# Mutating a nanobody against a PemK/MazF family toxin

The starting design is a 117-residue nanobody (VHH) modelled against a bacterial PemK/MazF family toxin from a type II toxin-antitoxin system. It lies along a helix near the target's C-terminus, with CDR3 reaching across to a neighboring strand and the N-terminus.

Target sequence: MYNEIFWAYVNFTNRSDGKRRPVLVIRQTETNYVVYRITTKYDNKSDWIKNKYLKISDWKQAGLQRLYWIDTIRPYNLPIVSTSLNYIGRLSDHDLHELMLIITKQS

Starting nanobody: EVQLVESGGGLVQPGRSLTLSCAASGSISNSDYMGWYRQAPGKQRELVAAIIRSSTYYADSVKGRFTISRDNAKNSIYLQMNSLRPEDTALYYCARASSSDLLNIYWGQGTQVTVSS

Predicted structure:
Amino acid sequence: MYNEIFWAYVNFTNRSDGKRRPVLVIRQTETNYVVYRITTKYDNKSDWIKNKYLKISDWKQAGLQRLYWIDTIRPYNLPIVSTSLNYIGRLSDHDLHELMLIITKQS
Amino acid sequence: EVQLVESGGGLVQPGRSLTLSCAASGSISNSDYMGWYRQAPGKQRELVAAIIRSSTYYADSVKGRFTISRDNAKNSIYLQMNSLRPEDTALYYCARASSSDLLNIYWGQGTQVTVSS
Repeated sequence: MYNEIFWAYVNFTNRSDGKRRPVLVIRQTETNYVVYRITTKYDNKSDWIKNKYLKISDWKQAGLQRLYWIDTIRPYNLPIVSTSLNYIGRLSDHDLHELMLIITKQS
Repeated sequence: EVQLVESGGGLVQPGRSLTLSCAASGSISNSDYMGWYRQAPGKQRELVAAIIRSSTYYADSVKGRFTISRDNAKNSIYLQMNSLRPEDTALYYCARASSSDLLNIYWGQGTQVTVSS
């Protein structure tokens, strides 16, 4: 699961307001999915933010329909009880190497 | 719990070779992300080489000189270090990312490599 990409559907108390987003699941606890957000919104970010985004170079292999970036600034907790995950794919080994480079520099 | 034990470090002259070994206490598989990191005093820890399945990664500073390998039957990974330079002097760590948690990285105690005349 930890290198797999999903559509995440976060249920609000008003279900009509739910939005889906692609996420990379990096850990699952008893109560939460721990994820990085995946986004197309890169170009207008500060240089500091851009240095924390990982380009998914092999996006076709990963099951994405276009270029996305992984926002590694911090992981987010998504409650399991209110989050639905629909599988998209898995990071390529190349992109996983690049992700691990960023993660281990920050620790 | 998985334990990682490094060996093979030492003091060597520039241009010489060393082989580092990392033995895991439990089974390893091709789907495990494993690697070698190093840290010199006063510097950030850096990824030197990594392996998952048949895919390898090398830092630019070691490409062509270092080779990572994995032997699942021996629950071990190795780092062959050729043409050693003083800049390679560091404490070398074996690391394994959990298959269920990328933020849960198991680290060995490290083995010192010192390249000096």

Numbering is sequential along each chain and follows no antibody scheme. At one end of the helix, CDR2 residues I52, R53 and S55 gather around target D93, with R53 forming a salt bridge. Binder Y33 in CDR1 covers target L96, H97 and M100. Target H97 also hydrogen-bonds to binder Y33 and S55 and rests against binder Y57. Farther along, framework L47 meets target L101, while framework Y37 and CDR3 I105 meet target T104. On the strand, binder D101 pairs with target R27, and binder L102 and L103 lie against target I26.

All structures and outcomes here come from prediction and from comparing the computed interfaces, with nothing measured. Each step mutates the best design so far, called the reference, and is judged against it.

## Step 1: S100R/D101Y

With S100R/D101Y in CDR3, predicted affinity falls, and the starting design remains the reference. Binder R100 settles against target Y2, but Y101 only grazes target I26 and R27, whereas the aspartate makes a salt bridge with R27. Losing that charge pair is a likely cost, although the two mutations are not separated here.

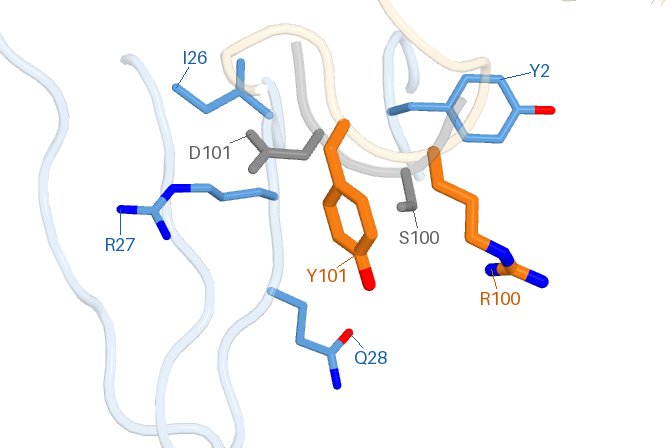
S100R/D101Y beside target Y2, I26, R27 and Q28, with old side chains in gray, new ones in orange and target residues in blue. The close-ups each come from a single predicted structure, whose polar contacts are dashed; the text counts only contacts that most of the models share.

## Step 2: Y33F/I52L

Y33F/I52L is disfavored by the calculation and is dropped. Without the hydroxyl, binder F33 cannot hydrogen-bond to target H97, and it also leaves target L96. Binder L52 spreads onto both residues, while S55 switches its hydrogen bond from target H97 to D93. The added packing apparently fails to make up for the rearrangement around the histidine.

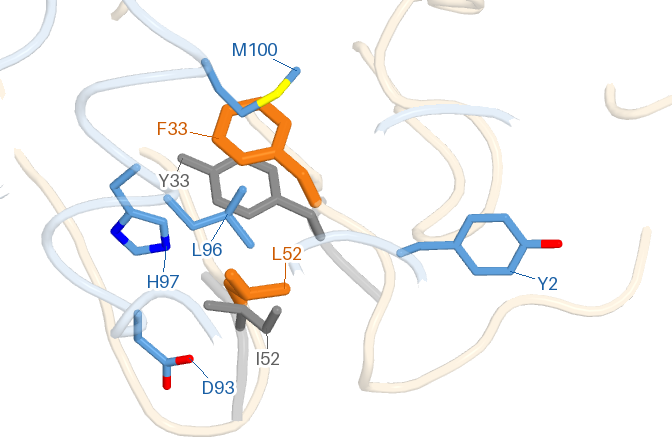
Y33F/I52L with target Y2, D93, L96, H97 and M100.

## Step 3: Y33I/S99G

Y33I/S99G is inferior by the score, so the reference stands. Binder I33 keeps target L96 and M100 but loses H97, and binder S55 also loses its hydrogen bond to that histidine. In CDR3, G99 gains a backbone hydrogen bond to target N3, while L102 stops packing against target I26. With both regions shifting, neither mutation can be blamed alone.

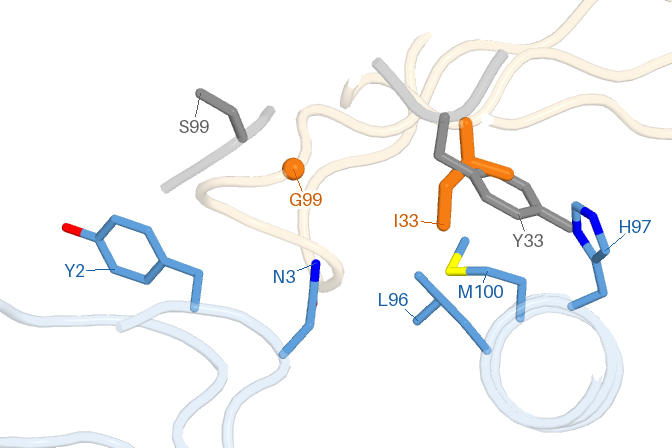
Y33I/S99G among target Y2, N3, L96, H97 and M100.

## Step 4: Y33N/L102V

Y33N/L102V is predicted to be severely damaging and is not kept. The nanobody can no longer be placed reliably on the target. In the reference, binder Y33 covers the helix and L102 touches target Y2 and I26, so shortening both plausibly removes support from two parts of the interface at once.

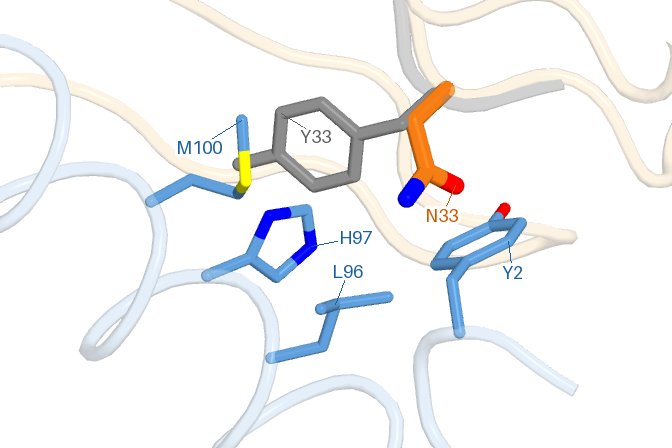
Y33N laid onto the earlier design's pose, with target Y2, L96, H97 and M100.

## Step 5: I52V/L102I

With I52V/L102I, predicted affinity rises, and this variant becomes the reference. Binder V52 keeps target D93 and adds L96. Binder I102 gives up the leucine's contact with target Y2 and its backbone hydrogen bond to I26, and now nestles among target N3, I26, M100 and I103. Nearby, the backbone of binder S99 bonds to target N3, and binder L103 reaches target P75. Better hydrophobic packing between strand and helix is a reasonable explanation, but the credit belongs to the pair.

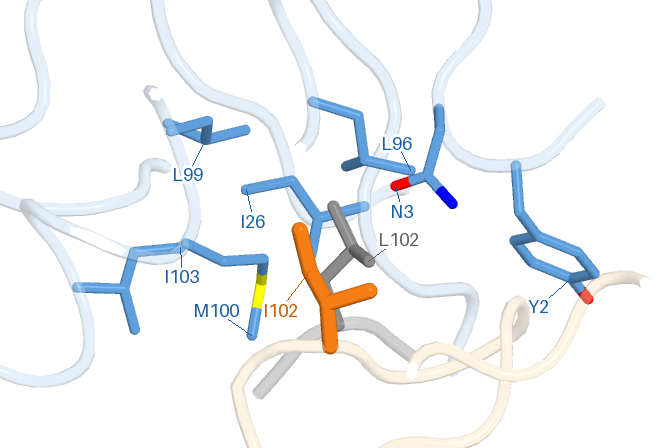
L102I among target Y2, N3, I26, L96, L99, M100 and I103.

## Step 6: Y57V/A97L

The calculation disfavors Y57V/A97L, and neither mutation is retained. The shorter binder V57 still touches target H97 but no longer reaches L101. Binder L97 gains target T104, while V52 loses target D93 and S99 loses its bond to target N3. Position 57 may need enough length to span a turn of the helix, though the added bulk at binder position 97 could also contribute.

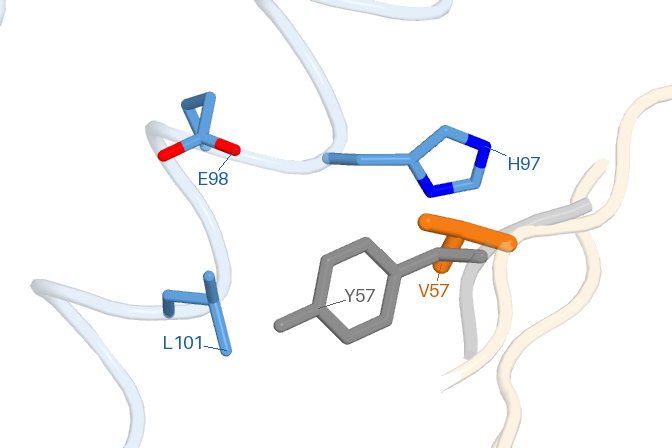
Y57V beside target H97, E98 and L101.

## Step 7: A50T/R53P

A50T/R53P makes predicted affinity fall sharply, leaving the reference as it is. Binder P53 has no stable contact to replace the arginine's salt bridge with target D93. Binder T50 hydrogen-bonds to target H97, but Y33 disengages from that residue. The missing charge is a likely cause, and proline may also constrain the CDR2 backbone unfavorably.

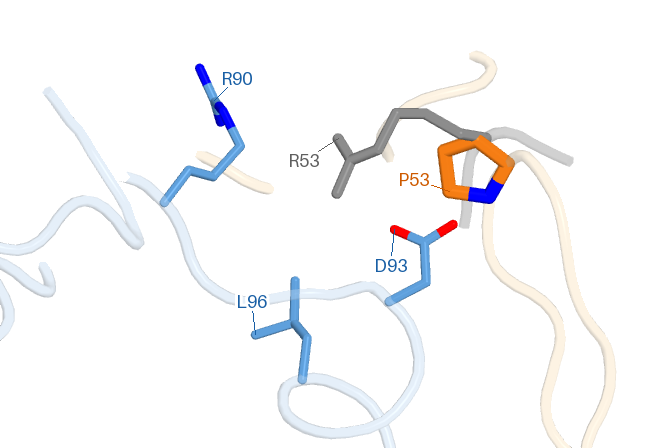
R53P with target R90, D93 and L96.

## Step 8: Y33I

Y33I alone is strongly disfavored by the calculation and is set aside. No dependable binding arrangement emerges, so there are no new contacts to inspect. Isoleucine lacks both the ring and the hydroxyl that binder Y33 presents to target H97, and this particular background appears to depend on the tyrosine.

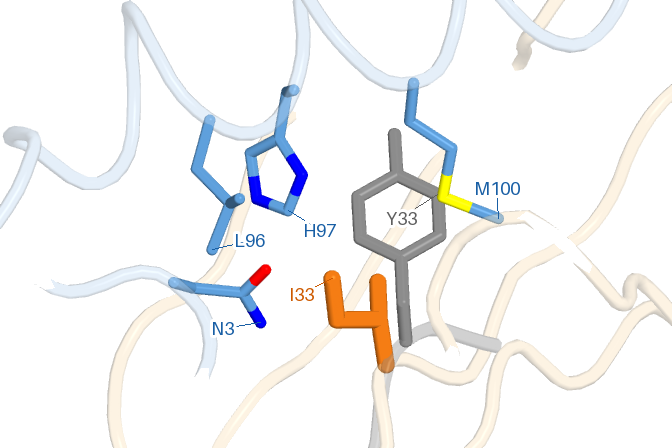
Y33I with target N3, L96, H97 and M100.

## Step 9: L103Y/I105Y

By the score, L103Y/I105Y is inferior to the reference and goes no further. Binder Y105 rests more fully on target M100 and T104 than the isoleucine does, but Y103 loses target I103 while keeping I26 and P75. CDR2 also shifts, with V52 leaving target L96 and Y57 exchanging target L101 for hydrogen bonds to the helix backbone. The two rings may be too bulky to preserve the original seating.

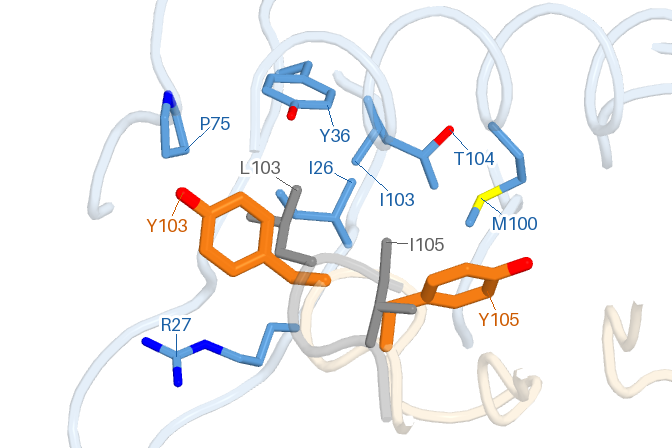
L103Y/I105Y against target I26, R27, Y36, P75, M100, I103 and T104.

## Step 10: A50Q/I102L

A50Q/I102L is predicted to be tolerated, with no clear gain or loss, so the reference is unchanged. Binder Q50 makes a hydrogen bond to target H97 as Y33 and S55 lose theirs, and framework Y37 and R45 gain bonds to target T104 and S107. Binder L102 retains target N3, M100 and I103 but stops packing against I26. These exchanges seem roughly to cancel.

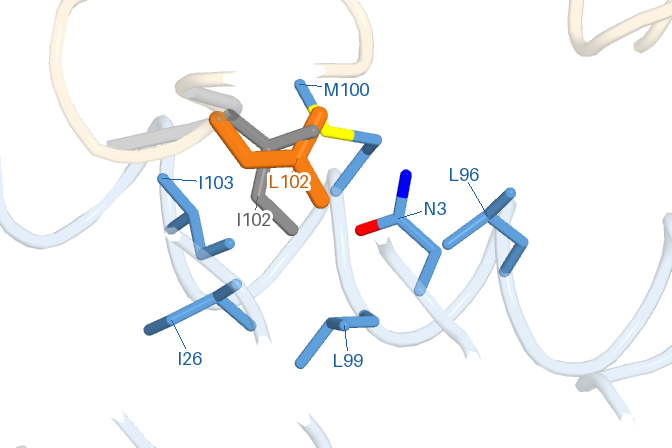
I102L among target N3, I26, L96, L99, M100 and I103.

## Step 11: Y57M

Y57M is favored by the calculation and joins I52V/L102I in the reference. Binder M57 lies against target H97 and L101 just as the tyrosine does, so its partners alone do not explain the gain. A flexible, nonpolar methionine may let the nanobody settle better along the helix. Consistent with that, binder I105 now contacts target T104, and framework R45 hydrogen-bonds to the backbone of target S107.

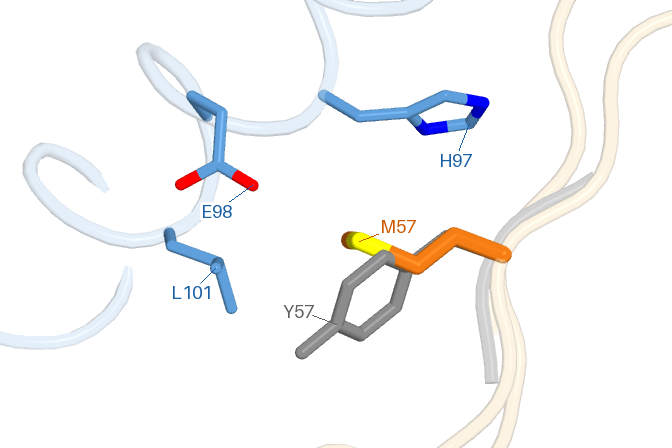
Y57M beside target H97, E98 and L101.

## Step 12: S99G

Predicted affinity falls with S99G, and the serine stays. Binder G99 merely brushes target Y2 and loses the backbone hydrogen bond to N3. Binder S100 also leaves target Y2, although S31 and I102 pick it up. Glycine makes the bond to target N3 in step 3, so its loss here probably reflects a change in the shape or flexibility of the loop.

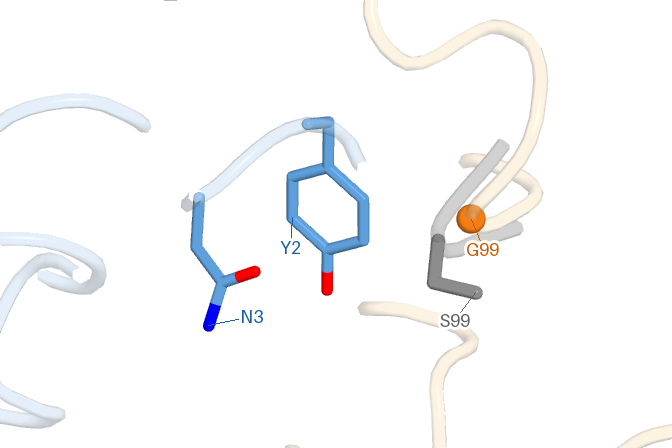
S99G next to target Y2 and N3.

## Step 13: S55T/S99R

S55T/S99R is far inferior by the score and is discarded. Binder T55 stays engaged, hydrogen-bonding to target D93 and, through its backbone, to H97. Binder R99 loses the bond to target N3 and only skims Y2, while S100 and I102 come away from target Y2 and N3, respectively. This suggests that CDR3 is loosened from the target's N-terminus, but a cost from the threonine cannot be excluded.

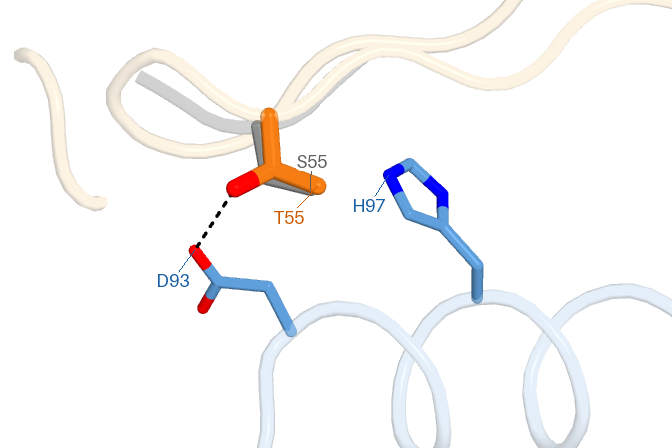
S55T with target D93 and H97.

## Step 14: L103F

L103F is predicted to be highly damaging, and the reference keeps its leucine. Binder L103 fits among target I26, Y36, P75 and I103, and phenylalanine retains all but P75. The effect spreads along CDR3, where S99 loses its bond to target N3. Taken with the tyrosine in step 9, this suggests that the hydrophobic patch suits a branched aliphatic chain better than a rigid ring.

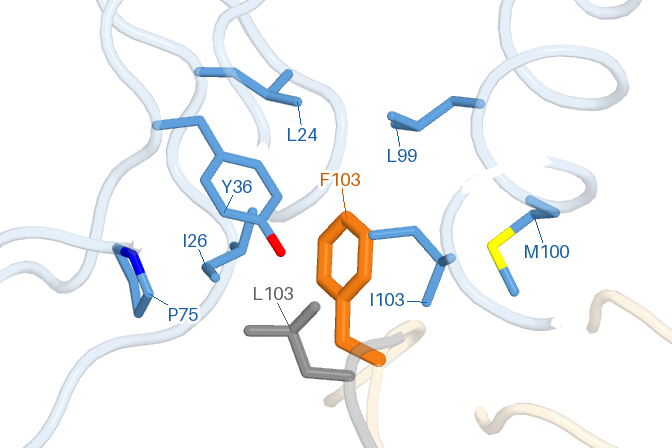
L103F among target L24, I26, Y36, P75, L99, M100 and I103.

## Step 15: Y33I/S99Y

Y33I/S99Y is predicted to be advantageous, and both mutations enter the reference. Binder Y99 keeps the backbone bond to target N3 and adds packing against the aromatic target Y2. Binder I33 holds the hydrophobic target L96 and M100 but releases H97, which gains contact with binder V52 and a bond to the S55 backbone. Binder M57 also reaches target E98.

Y33I is disfavored in steps 3 and 8, so context clearly matters. The new aromatic contact may compensate for it, but S99Y is not tested alone, and this background also carries M57.

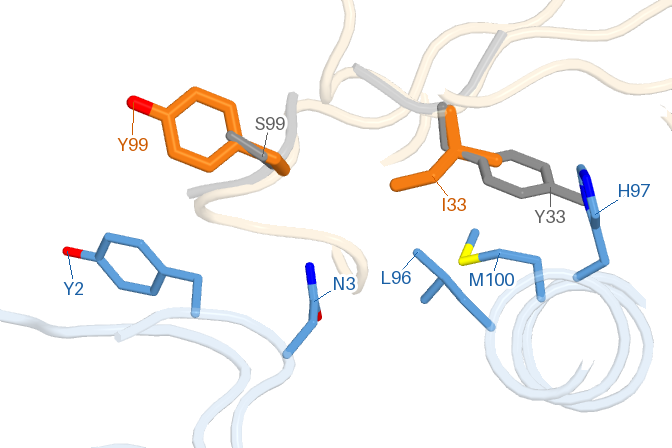
Y33I/S99Y among target Y2, N3, L96, H97 and M100.

## Step 16: D101R

With D101R, predicted affinity falls steeply, and the mutation is rejected. The prediction no longer settles on a trustworthy complex. Binder D101 forms a salt bridge with target R27 in the reference, so arginine presumably turns an attraction into a repulsion while adding bulk beside the strand.

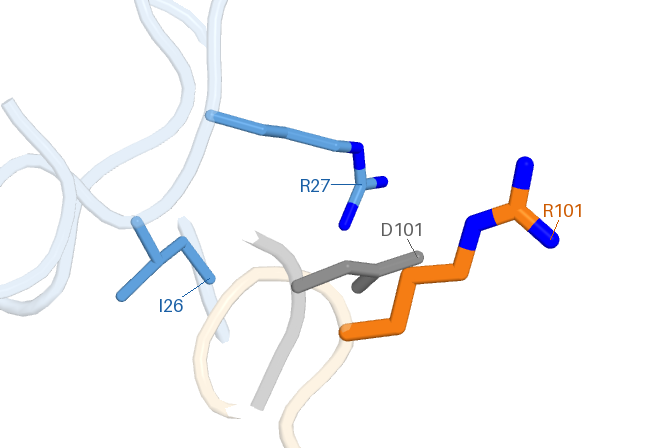
D101R beside target I26 and R27.

## Step 17: R53M

The calculation strongly disfavors R53M, so the arginine remains. Binder M53 finds no lasting partner, V52 loses target D93, and S55 trades a hydrogen bond to target H97 for one to D93. Methionine keeps much of arginine's length without proline's backbone constraint, which points to the lost salt bridge with target D93 as the problem shared with step 7. That pairing apparently outweighs any repulsion from nearby target R90.

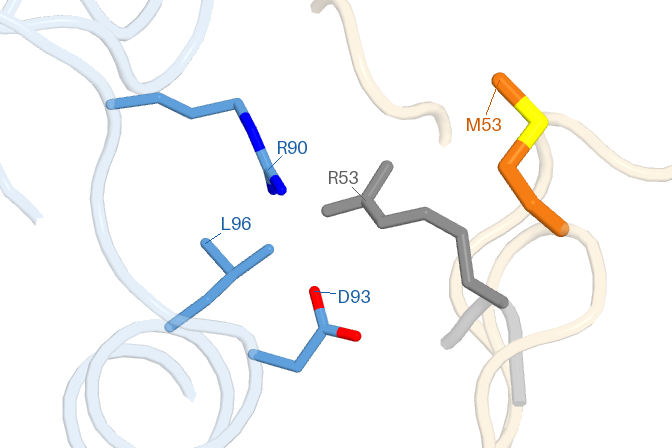
R53M with target R90, D93 and L96.

## Step 18: S100R/D101R

S100R/D101R proves far inferior by the score and is not carried forward. The nanobody's position becomes too uncertain to assign contacts. In the reference, binder S100 touches target Y2 and D101 pairs with target R27. The charge reversal alone is enough for such a result in step 16, and a second arginine offers no rescue.

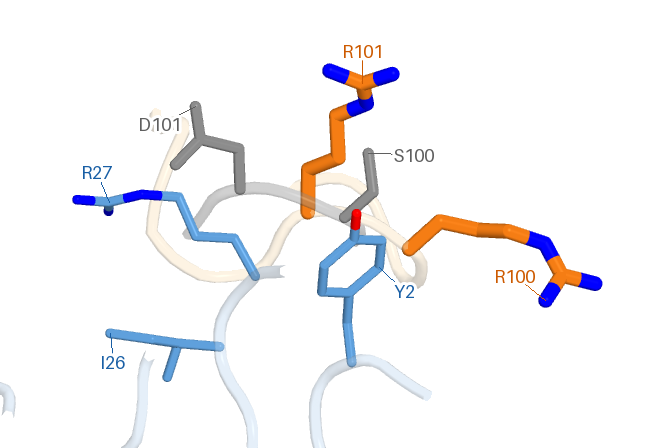
S100R/D101R beside target Y2, I26 and R27.

## Step 19: I102G

I102G is predicted to be very damaging, and the reference holds. No convincing placement on the target remains. Binder I102 fills the space among target I26, L99, M100 and I103, so glycine probably leaves a hydrophobic gap and makes CDR3 more mobile.

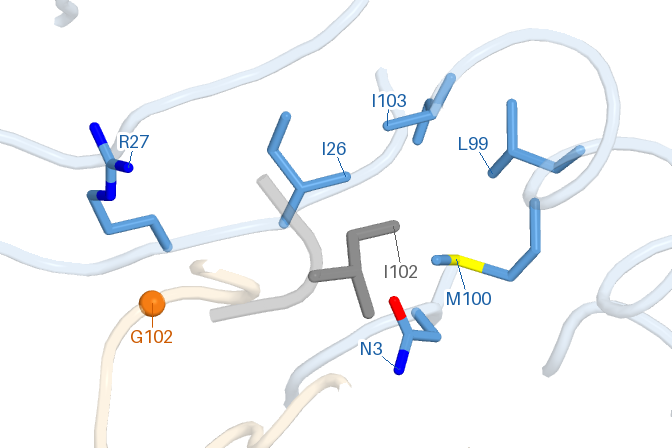
I102G laid onto the earlier design's pose, with target N3, I26, R27, L99, M100 and I103.

## The resulting design: Y33I/I52V/Y57M/S99Y/L102I

The best design overall is the reference from step 15, which combines the mutations of steps 5, 11 and 15. It is far superior to the starting nanobody by the score, and its interface is predicted with confidence.

Final nanobody: EVQLVESGGGLVQPGRSLTLSCAASGSISNSDIMGWYRQAPGKQRELVAAIVRSSTMYADSVKGRFTISRDNAKNSIYLQMNSLRPEDTALYYCARASYSDILNIYWGQGTQVTVSS

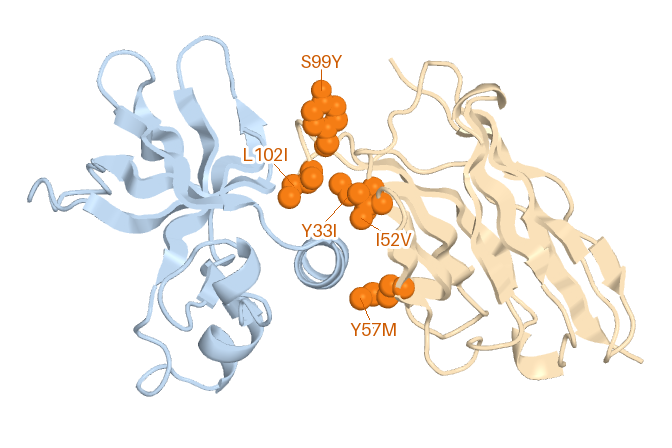
The whole final complex, with the target in pale blue, the binder in pale orange and side chains that differ from the start as orange spheres.

## What this target wants from a binder

The predictions favor two complementary charges: arginine at binder position 53 for target D93, and aspartate at 101 for target R27. They also favor aliphatic CDR3 side chains in the hydrophobic patch around target I26 and I103. Isoleucine suits binder position 102, where leucine is tolerated alongside A50Q, and leucine suits position 103.

Along the helix, the favored combination is a compact valine at binder position 52, a serine at 55 that hydrogen-bonds to target H97, and a flexible methionine at 57 that reaches target L101. Binder position 33 does best with a side chain covering target L96 and M100. Isoleucine is favored there only in the design that also has M57 and Y99, the latter engaging target Y2 and N3.

The calculations argue against removing or reversing either charge, and against an aromatic ring at binder position 103 or glycine at 99 or 102. Valine at 57 and arginine at 99 are also suspect, though each appears only in a pair. Several disfavored variants add contacts, so the predictions favor new packing mainly where the salt bridges and the hydrophobic fit of CDR3 are preserved.